The nanobody in this exercise covers a patch of helix, loop and strand on a winged helix DNA-binding protein from Actinomycetes. The surface mixes hydrophobic side chains with polar and charged ones.

Target sequence: MSVESRPSPPPAFNEIIHSPVRLRICGLLRNVSELEFAVIRDTLGQSDANLSKNMKVLADAGLVTVRKEASSTRTDARRFTWVSLSAEGRIALEAHLAALARIVEGG

Starting nanobody: DVQLQESGGGLVQAGGSLRLSCAASGSISSFLLVGWWRQAPGKEREFVARIMRDGDILLADSVKGRFTISIDSAENTLALQMNRLKPEDTAVYYCFALDRGKYWGQGTQVTVSS

Here is the predicted structure of the unmutated complex.
């Protein structure tokens, strides 16, 4: 099964995704099934507070899902927070990218 | 299926230098991002530096001016040049790659003695 070959949904501009931070979050998540909150934060150079705020906006809109788990992969048992694009979020992101492409092309 | 292997760690006196390398089984220049995170005993893993596929580089504030991150395309390796090392740089350093999956190396120990 190939995920790269899925047809694009019709263009639909998404105001929730269309922010500098939230678009970058979605862009990272587009490439993986899930990613640690801390890796997203570090990669984007964001504070915990600002990333949490933007993640909550995406989650409240149903575009991402958050999974928390305790981990003992190191010397302690700590919770890790994992973020994924939801099925709806992946569709919305692709539709948004298609809308942006049409805007740039004058169409 | 990307495999990452770090090398170059060791014991060094404060003020010294080390160069870490990370070899990858896939083309490093094609990954969405590659980078270094580190973990000291009893502490959470912390960001050190990363390069995005478009060439954008970000370093943690604590290492700016002392560390340099680069890709050697001919050797297909990610490098971290660490200068003016401090005891607080002591940690296991992990190579990380994001492509169509996320991949961590096994880590290499860096110990900086005062």
């Amino acid at each position: 099964m190939s995920v790269e070959s899925r047809p694009s949904p019709p263009p639909a501009f998404n105001e929730i995704i269309h922010s500098p931070v939230r678009l970058r979050i979605c862009g990272l998540l587009r490439n993986v099934s899930e990613l640690e909150f801390a890796v997203i934060r570090d990669t984007l150079g964001q504070s915990d507070a600002n990333l949490s705020k933007n993640m909550k906006v995406l989650a409240d809109a149903g575009l991402v899902t958050v999974r928390k788990e305790a981990s003992s992969t190191r010397t302690d048992a700590r919770r890790f927070t994992w973020v994924s694009l939801s099925a709806e979020g992946r569709i919305a992101l692709e539709a948004h990218l298609a809308a942006l492409a049409r805007i740039v092309e004058g169409g | 299926d990307v495999q990452l292997q770090e090398s170059g760690g060791g014991l060094v006196q404060a003020g010294g230098s080390l160069r870490l390398s990370c070899a990858a089984s896939g083309s490093i220049s094609s990954f969405l991002l590659v980078g270094w995170w580190r973990q000291a005993p009893g502490k959470e893993r912390e960001f050190v530096a990363r390069i995005m596929r478009d060439g954008d580089i970000l370093l943690a504030d604590s290492v700016k001016g002392r560390f340099t991150i680069s890709i050697d395309s001919a050797e297909n390796t990610l490098a971290l040049q660490m200068n003016r090392l401090k005891p607080e740089d002591t940690a296991v350093y992990y190579c990380f790659a994001l492509d169509r999956g996320k991949y961590w190396g096994q880590g290499t120990q860096v110990t900086v003695s005062s």

Every structure here is computed, and every gain or loss reflects a model's assessment of the interface rather than a measurement. Each step makes one or more swaps in the reference, the best nanobody so far. Numbering is sequential along each chain, with no antibody scheme.

## Leucine 32 to asparagine

The binder's Leu32, in CDR1, rests against target Asn31. What happens if we change leucine 32 to asparagine? Predicted affinity falls sharply, and the model cannot place the binder with confidence. The position probably needs a hydrophobic side chain, even beside a polar neighbor.

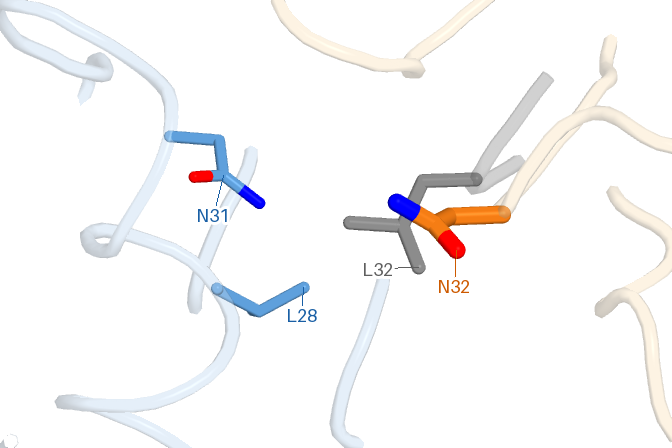
Leucine 32 to asparagine near target Leu28 and Asn31, with the old side chain gray, the new one orange and target residues blue. These views use one predicted model apiece and draw its polar contacts as dashes; a bond that most other predictions lack is treated as absent in the text.

## Arginine 100 to tyrosine

In CDR3, Arg100 only grazes target Asn31. How does arginine 100 to tyrosine fare? It is predicted to bind far worse, with no reliable pose. So light a contact does not explain the loss, though the charge or flexibility of arginine may matter.

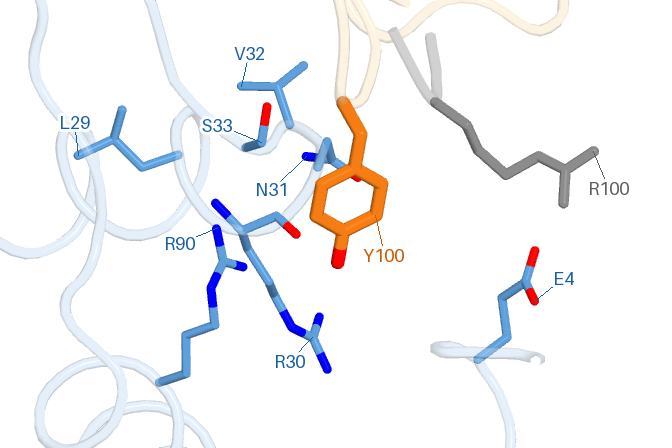
Arginine 100 to tyrosine near target Arg30, Asn31, Val32 and Ser33.

## Aspartate 99 to histidine

Next door, Asp99 brushes target Asn31 and Val32. What comes of aspartate 99 to histidine? The result is a large predicted gain, and this design becomes the reference. His99 makes no lasting target contact, but the binder's Gly101 gains a backbone-to-backbone hydrogen bond with target Asn31, while its Leu98 leaves target Leu35. Removing the negative charge may let the loop settle differently.

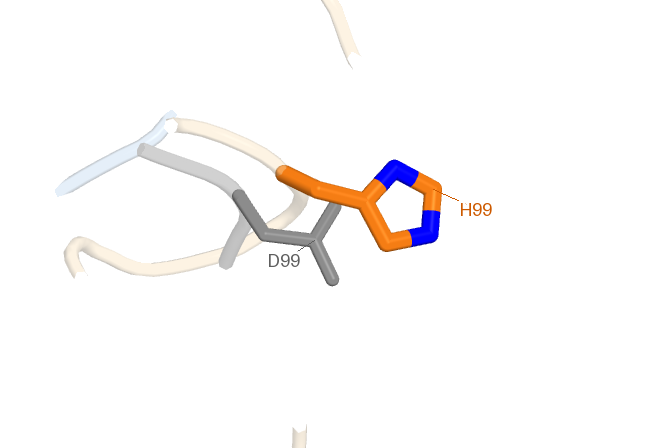
Aspartate 99 to histidine, with no target residue close enough to draw.

## Phenylalanine 96 to leucine, leucine 98 to arginine

In CDR3, Phe96 lies against target Val39, and Leu98 against target Leu28 and Val32. What if we combine phenylalanine 96 to leucine with leucine 98 to arginine? The pair is predicted to weaken binding greatly, leaving the placement uncertain. A smaller side chain and a new charge could each disturb this hydrophobic patch, and we cannot separate them.

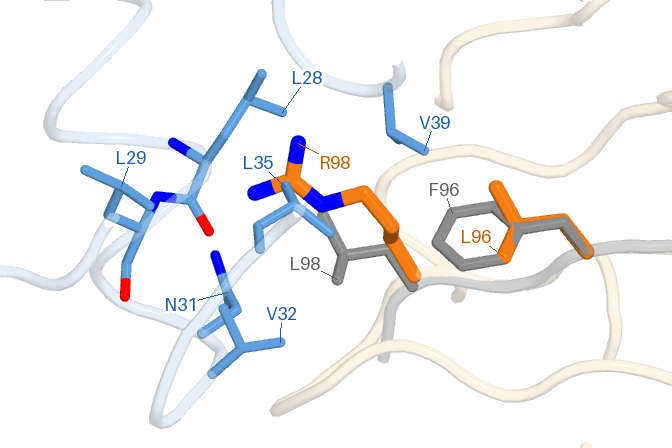
Phenylalanine 96 to leucine and leucine 98 to arginine near target Leu28, Val32, Leu35 and Val39.

## Arginine 100 to serine, glycine 101 to arginine

The binder's Arg100 skims target Asn31, to which Gly101 bonds backbone to backbone. What follows from arginine 100 to serine plus glycine 101 to arginine? We see a large predicted loss and no trustworthy pose. The loop may need glycine's flexibility, arginine at its original position, or both.

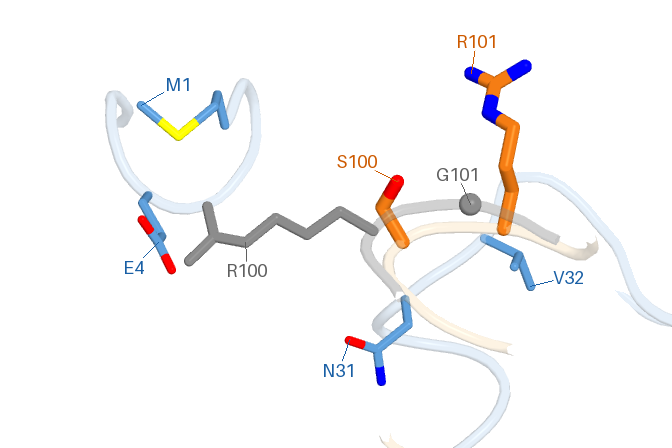
Arginine 100 to serine and glycine 101 to arginine near target Asn31 and Val32.

## Leucine 33 to threonine, arginine 50 to tyrosine

Leu33 in CDR1 and Arg50 in CDR2 both press on target Thr43, and Arg50 hydrogen-bonds to its backbone. Where do leucine 33 to threonine and arginine 50 to tyrosine take us? Predicted affinity falls steeply. The binder sits differently: Thr33 has no stable partner, while Tyr50 contacts target Val39 and hydrogen-bonds to target Glu36. Losing both holds on Thr43 probably unseats it.

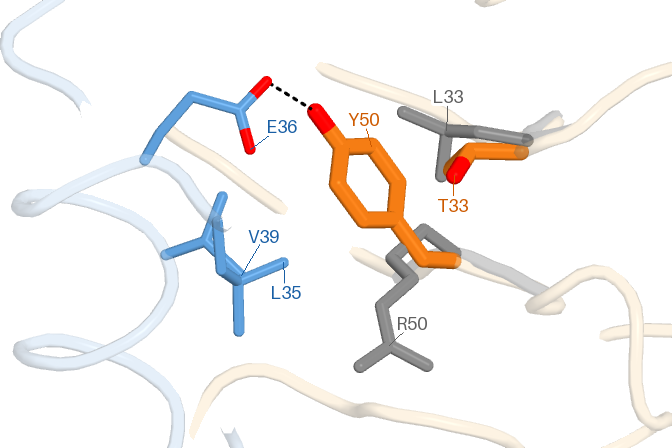
Leucine 33 to threonine and arginine 50 to tyrosine near target Leu35, Glu36 and Val39.

## Arginine 50 to serine, leucine 58 to asparagine

Alongside Arg50 and its bond to target Thr43, Leu58 in CDR2 lightly touches target Asp42, Thr43 and Gly45. What do arginine 50 to serine and leucine 58 to asparagine do? The design is predicted to bind worse. Asn58 takes over the backbone bond, and the binder's Met52 and Trp37 find new packing. However, Trp37 loses target Asp42, and the binder's Arg45 loses its salt bridge to target Glu36, which likely outweighs those additions.

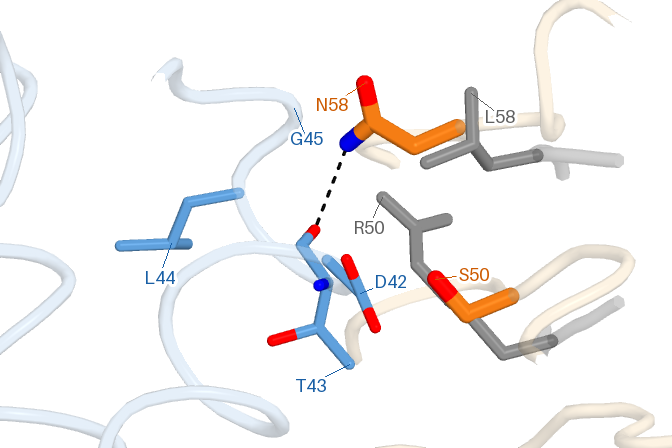
Arginine 50 to serine and leucine 58 to asparagine near target Asp42, Thr43, Leu44 and Gly45.

## Methionine 52 to threonine

Met52, in CDR2, leans on target Thr43. What should we expect from methionine 52 to threonine? The predicted loss is large, and no dependable pose emerges. A short, branched, polar side chain probably cannot reproduce methionine's pliable packing.

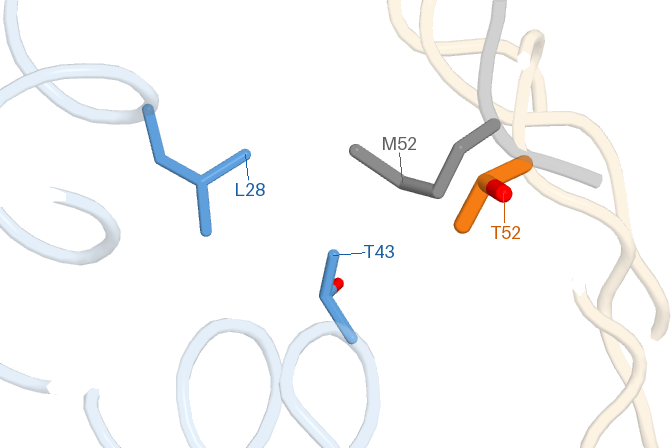
Methionine 52 to threonine near target Leu28 and Thr43.

## Leucine 58 to tryptophan

The binder's Leu58 sits in faint contact with target Asp42, Thr43 and Gly45. What does leucine 58 to tryptophan bring? It is predicted to weaken binding severely, and the docking becomes uncertain. There may be too little room for the double ring.

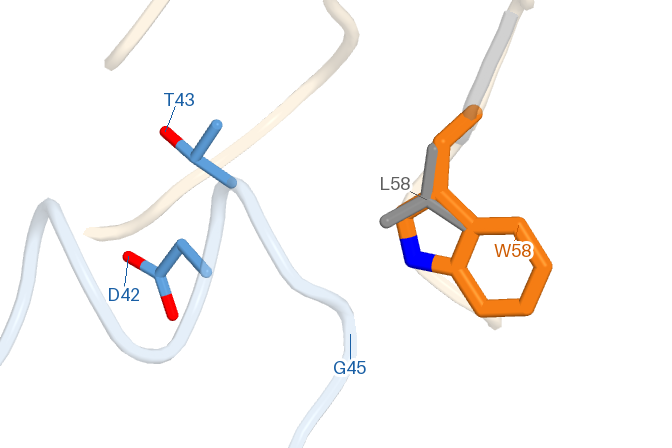
Leucine 58 to tryptophan near target Asp42, Thr43 and Gly45.

## Lysine 102 to serine

Lys102, in CDR3, contacts target Val32 and Trp82 and hydrogen-bonds to the backbone of target Glu34. How about lysine 102 to serine? Predicted affinity rises, giving us a new reference. Ser102 just reaches target Glu34 and Leu35. The binder's Leu98 regains Leu35, although Gly101 loses its backbone bond. A shorter side chain may let the loop approach the hydrophobic patch.

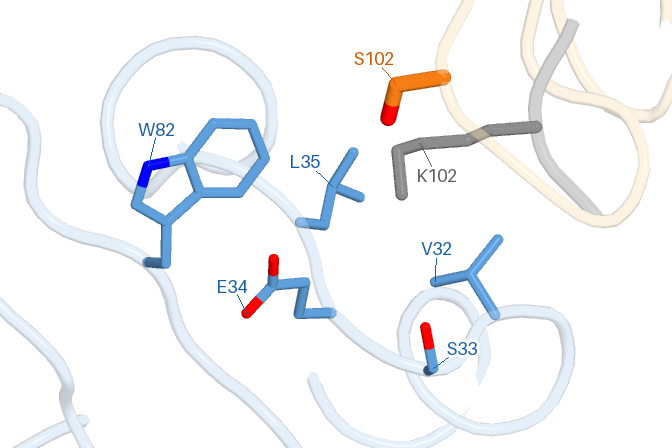
Lysine 102 to serine near target Val32, Glu34, Leu35 and Trp82.

## Leucine 32 to serine

The binder's Leu32 now nestles against target Leu28. What is the effect of leucine 32 to serine? The variant is predicted to bind much worse. It adopts another pose, with Ser32 hydrogen-bonded to target Thr43. As with asparagine, a polar group seems a poor substitute for leucine's hydrophobic contact.

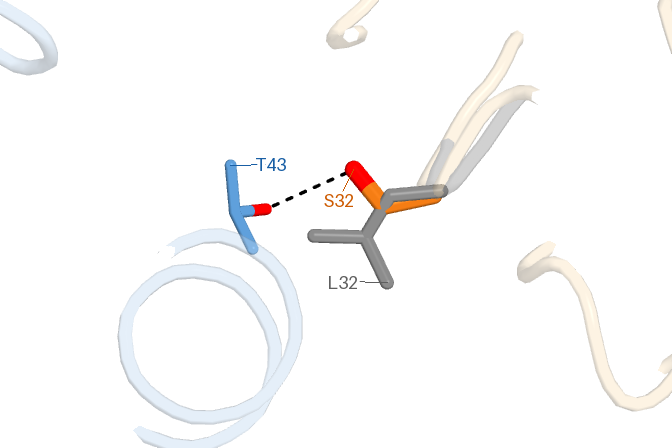
Leucine 32 to serine near target Thr43.

## Serine 102 to threonine

The binder's Ser102 grazes target Glu34 and Leu35. What does serine 102 to threonine do? Predicted affinity is about level, so we keep serine. Threonine makes the same light contacts, suggesting that either small side chain fits.

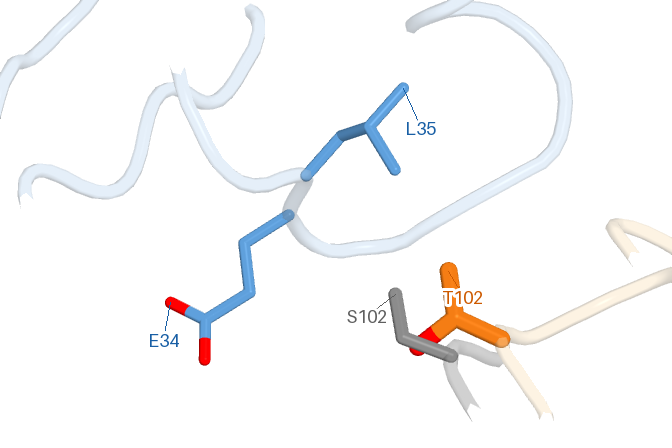
Serine 102 to threonine near target Glu34 and Leu35.

## Leucine 33 to phenylalanine, leucine 98 to glycine

The binder's Leu33 rests on target Thr43, and its Leu98 on target Val32 and Leu35. What happens with leucine 33 to phenylalanine and leucine 98 to glycine? Together they are predicted to strengthen binding, and both enter the reference. Phe33 spans target Leu28, Leu35, Val39 and Thr43, while Gly98 hardly touches Val32. The binder's Leu32 gains target Val32, Phe96 gains target Leu35, and Arg100 bonds backbone to backbone with target Asn31. Glycine may free space for the ring, but neither swap is tested alone.

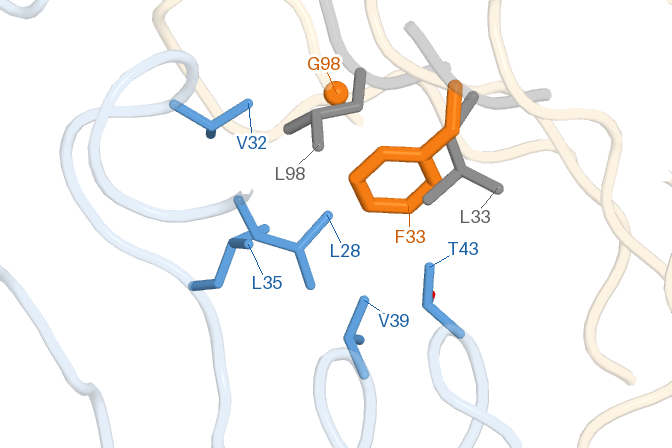
Leucine 33 to phenylalanine and leucine 98 to glycine near target Leu28, Val32, Leu35, Val39 and Thr43.

## Glycine 98 to isoleucine

The binder's Gly98 has only a glancing contact with target Val32. Where does glycine 98 to isoleucine lead? Predicted affinity falls a long way. Ile98 reaches target Leu35, but the pose shifts: the binder's Phe33, Leu32 and Trp37 lose target Leu35, Val32 and Val39, respectively. With Phe33 present, a bulky residue here apparently competes for the same space.

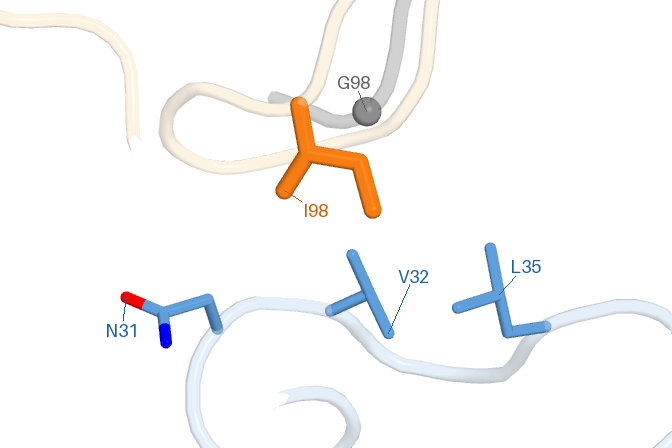
Glycine 98 to isoleucine near target Asn31, Val32 and Leu35.

## Methionine 52 to arginine

The binder's Met52 now only brushes target Leu28 and Thr43. How does methionine 52 to arginine turn out? It brings a heavy predicted loss, without a convincing pose. Arginine has the length that threonine lacks, so this position may also require hydrophobic character.

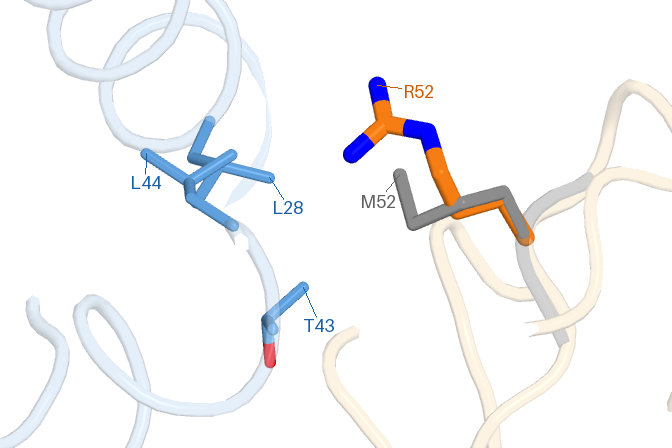
Methionine 52 to arginine near target Leu28, Thr43 and Leu44.

## Leucine 58 to phenylalanine, phenylalanine 96 to tyrosine

The binder's Leu58 skims target Asp42, Thr43 and Gly45, while Phe96 covers target Leu35 and Val39. What of leucine 58 to phenylalanine with phenylalanine 96 to tyrosine? This pair is predicted to bind worse. Phe58 settles on Gly45, and Tyr96 keeps only Val39. The binder's Leu32 loses target Val32, and Arg100 and Ser102 lose hydrogen bonds to the target backbone. Either the larger residue at 58 or the new hydroxyl could be displacing the loops.

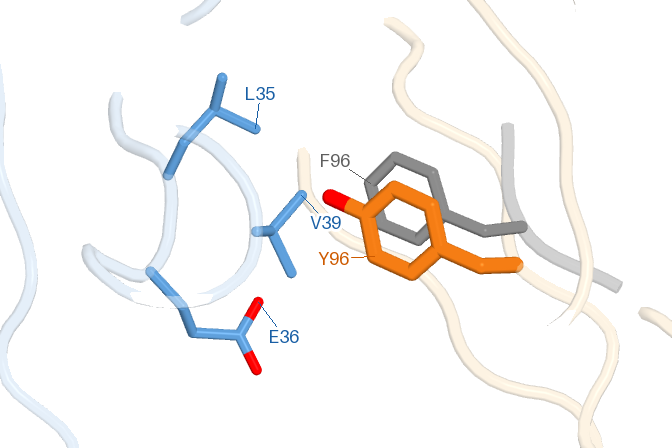
Phenylalanine 96 to tyrosine near target Leu35, Glu36 and Val39.

## Arginine 53 to proline, leucine 58 to valine

In CDR2, Arg53 grazes target Asn31, and Leu58 lightly meets target Asp42, Thr43 and Gly45. What results from arginine 53 to proline with leucine 58 to valine? Predicted affinity falls markedly, and the pose is unresolved. Those slight contacts explain little; proline may distort the loop, though valine could also contribute.

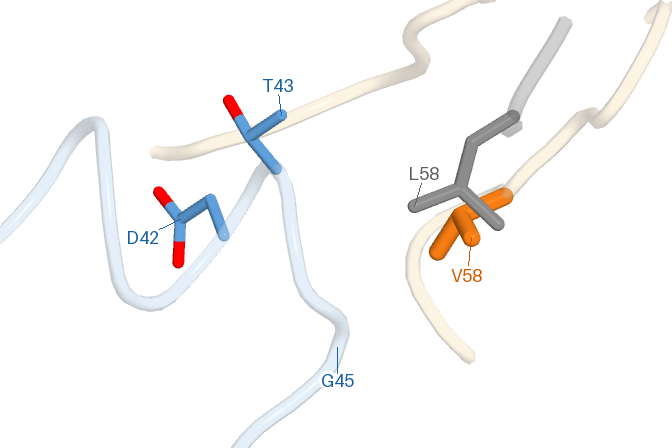
Leucine 58 to valine near target Asp42, Thr43 and Gly45.

## The design and its target

The best design carries Phe33, Gly98, His99 and Ser102. It is predicted to bind far better than the starting nanobody, with a confidently modelled interface.

Final nanobody: DVQLQESGGGLVQAGGSLRLSCAASGSISSFLFVGWWRQAPGKEREFVARIMRDGDILLADSVKGRFTISIDSAENTLALQMNRLKPEDTAVYYCFAGHRGSYWGQGTQVTVSS

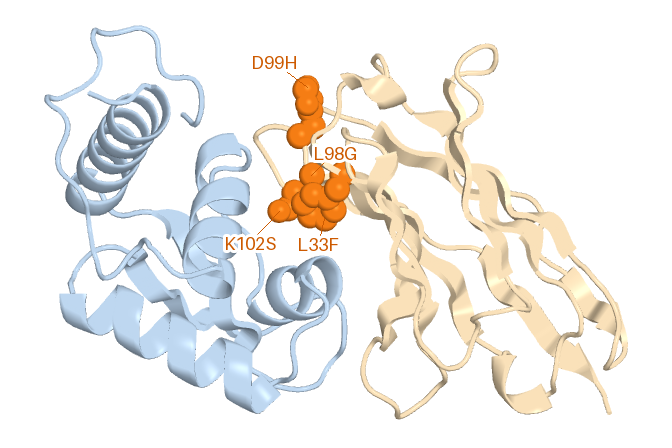
The final complex, with the target pale blue, the binder pale orange and side chains that differ from the start as orange spheres.

The predictions favor hydrophobic cover for target Leu28, Val32, Leu35 and Val39. The binder supplies it through Leu32, Phe33 and Phe96, with glycine at 98 apparently leaving room. In CDR3 they favor histidine over aspartate at 99, and serine or threonine at 102. Hydrogen bonds join the backbone of binder Arg100 to target Asn31 and Ser33, and binder Ser102 to the backbone of target Glu34.

Around this center, the binder's Arg50 bonds to the backbone of target Thr43, despite lying near the like charge of target Arg24. In the framework, Trp37 and Phe47 meet target Asp42, while Arg45 and Trp104 engage target Glu36; no step tests these four.

The predictions argue against polar residues at binder position 32, threonine or arginine at 52, tryptophan at 58, and bulk at 98 alongside Phe33. They also favor keeping Met52, Leu58 and Arg100, even though their side chains appear to touch the target only lightly.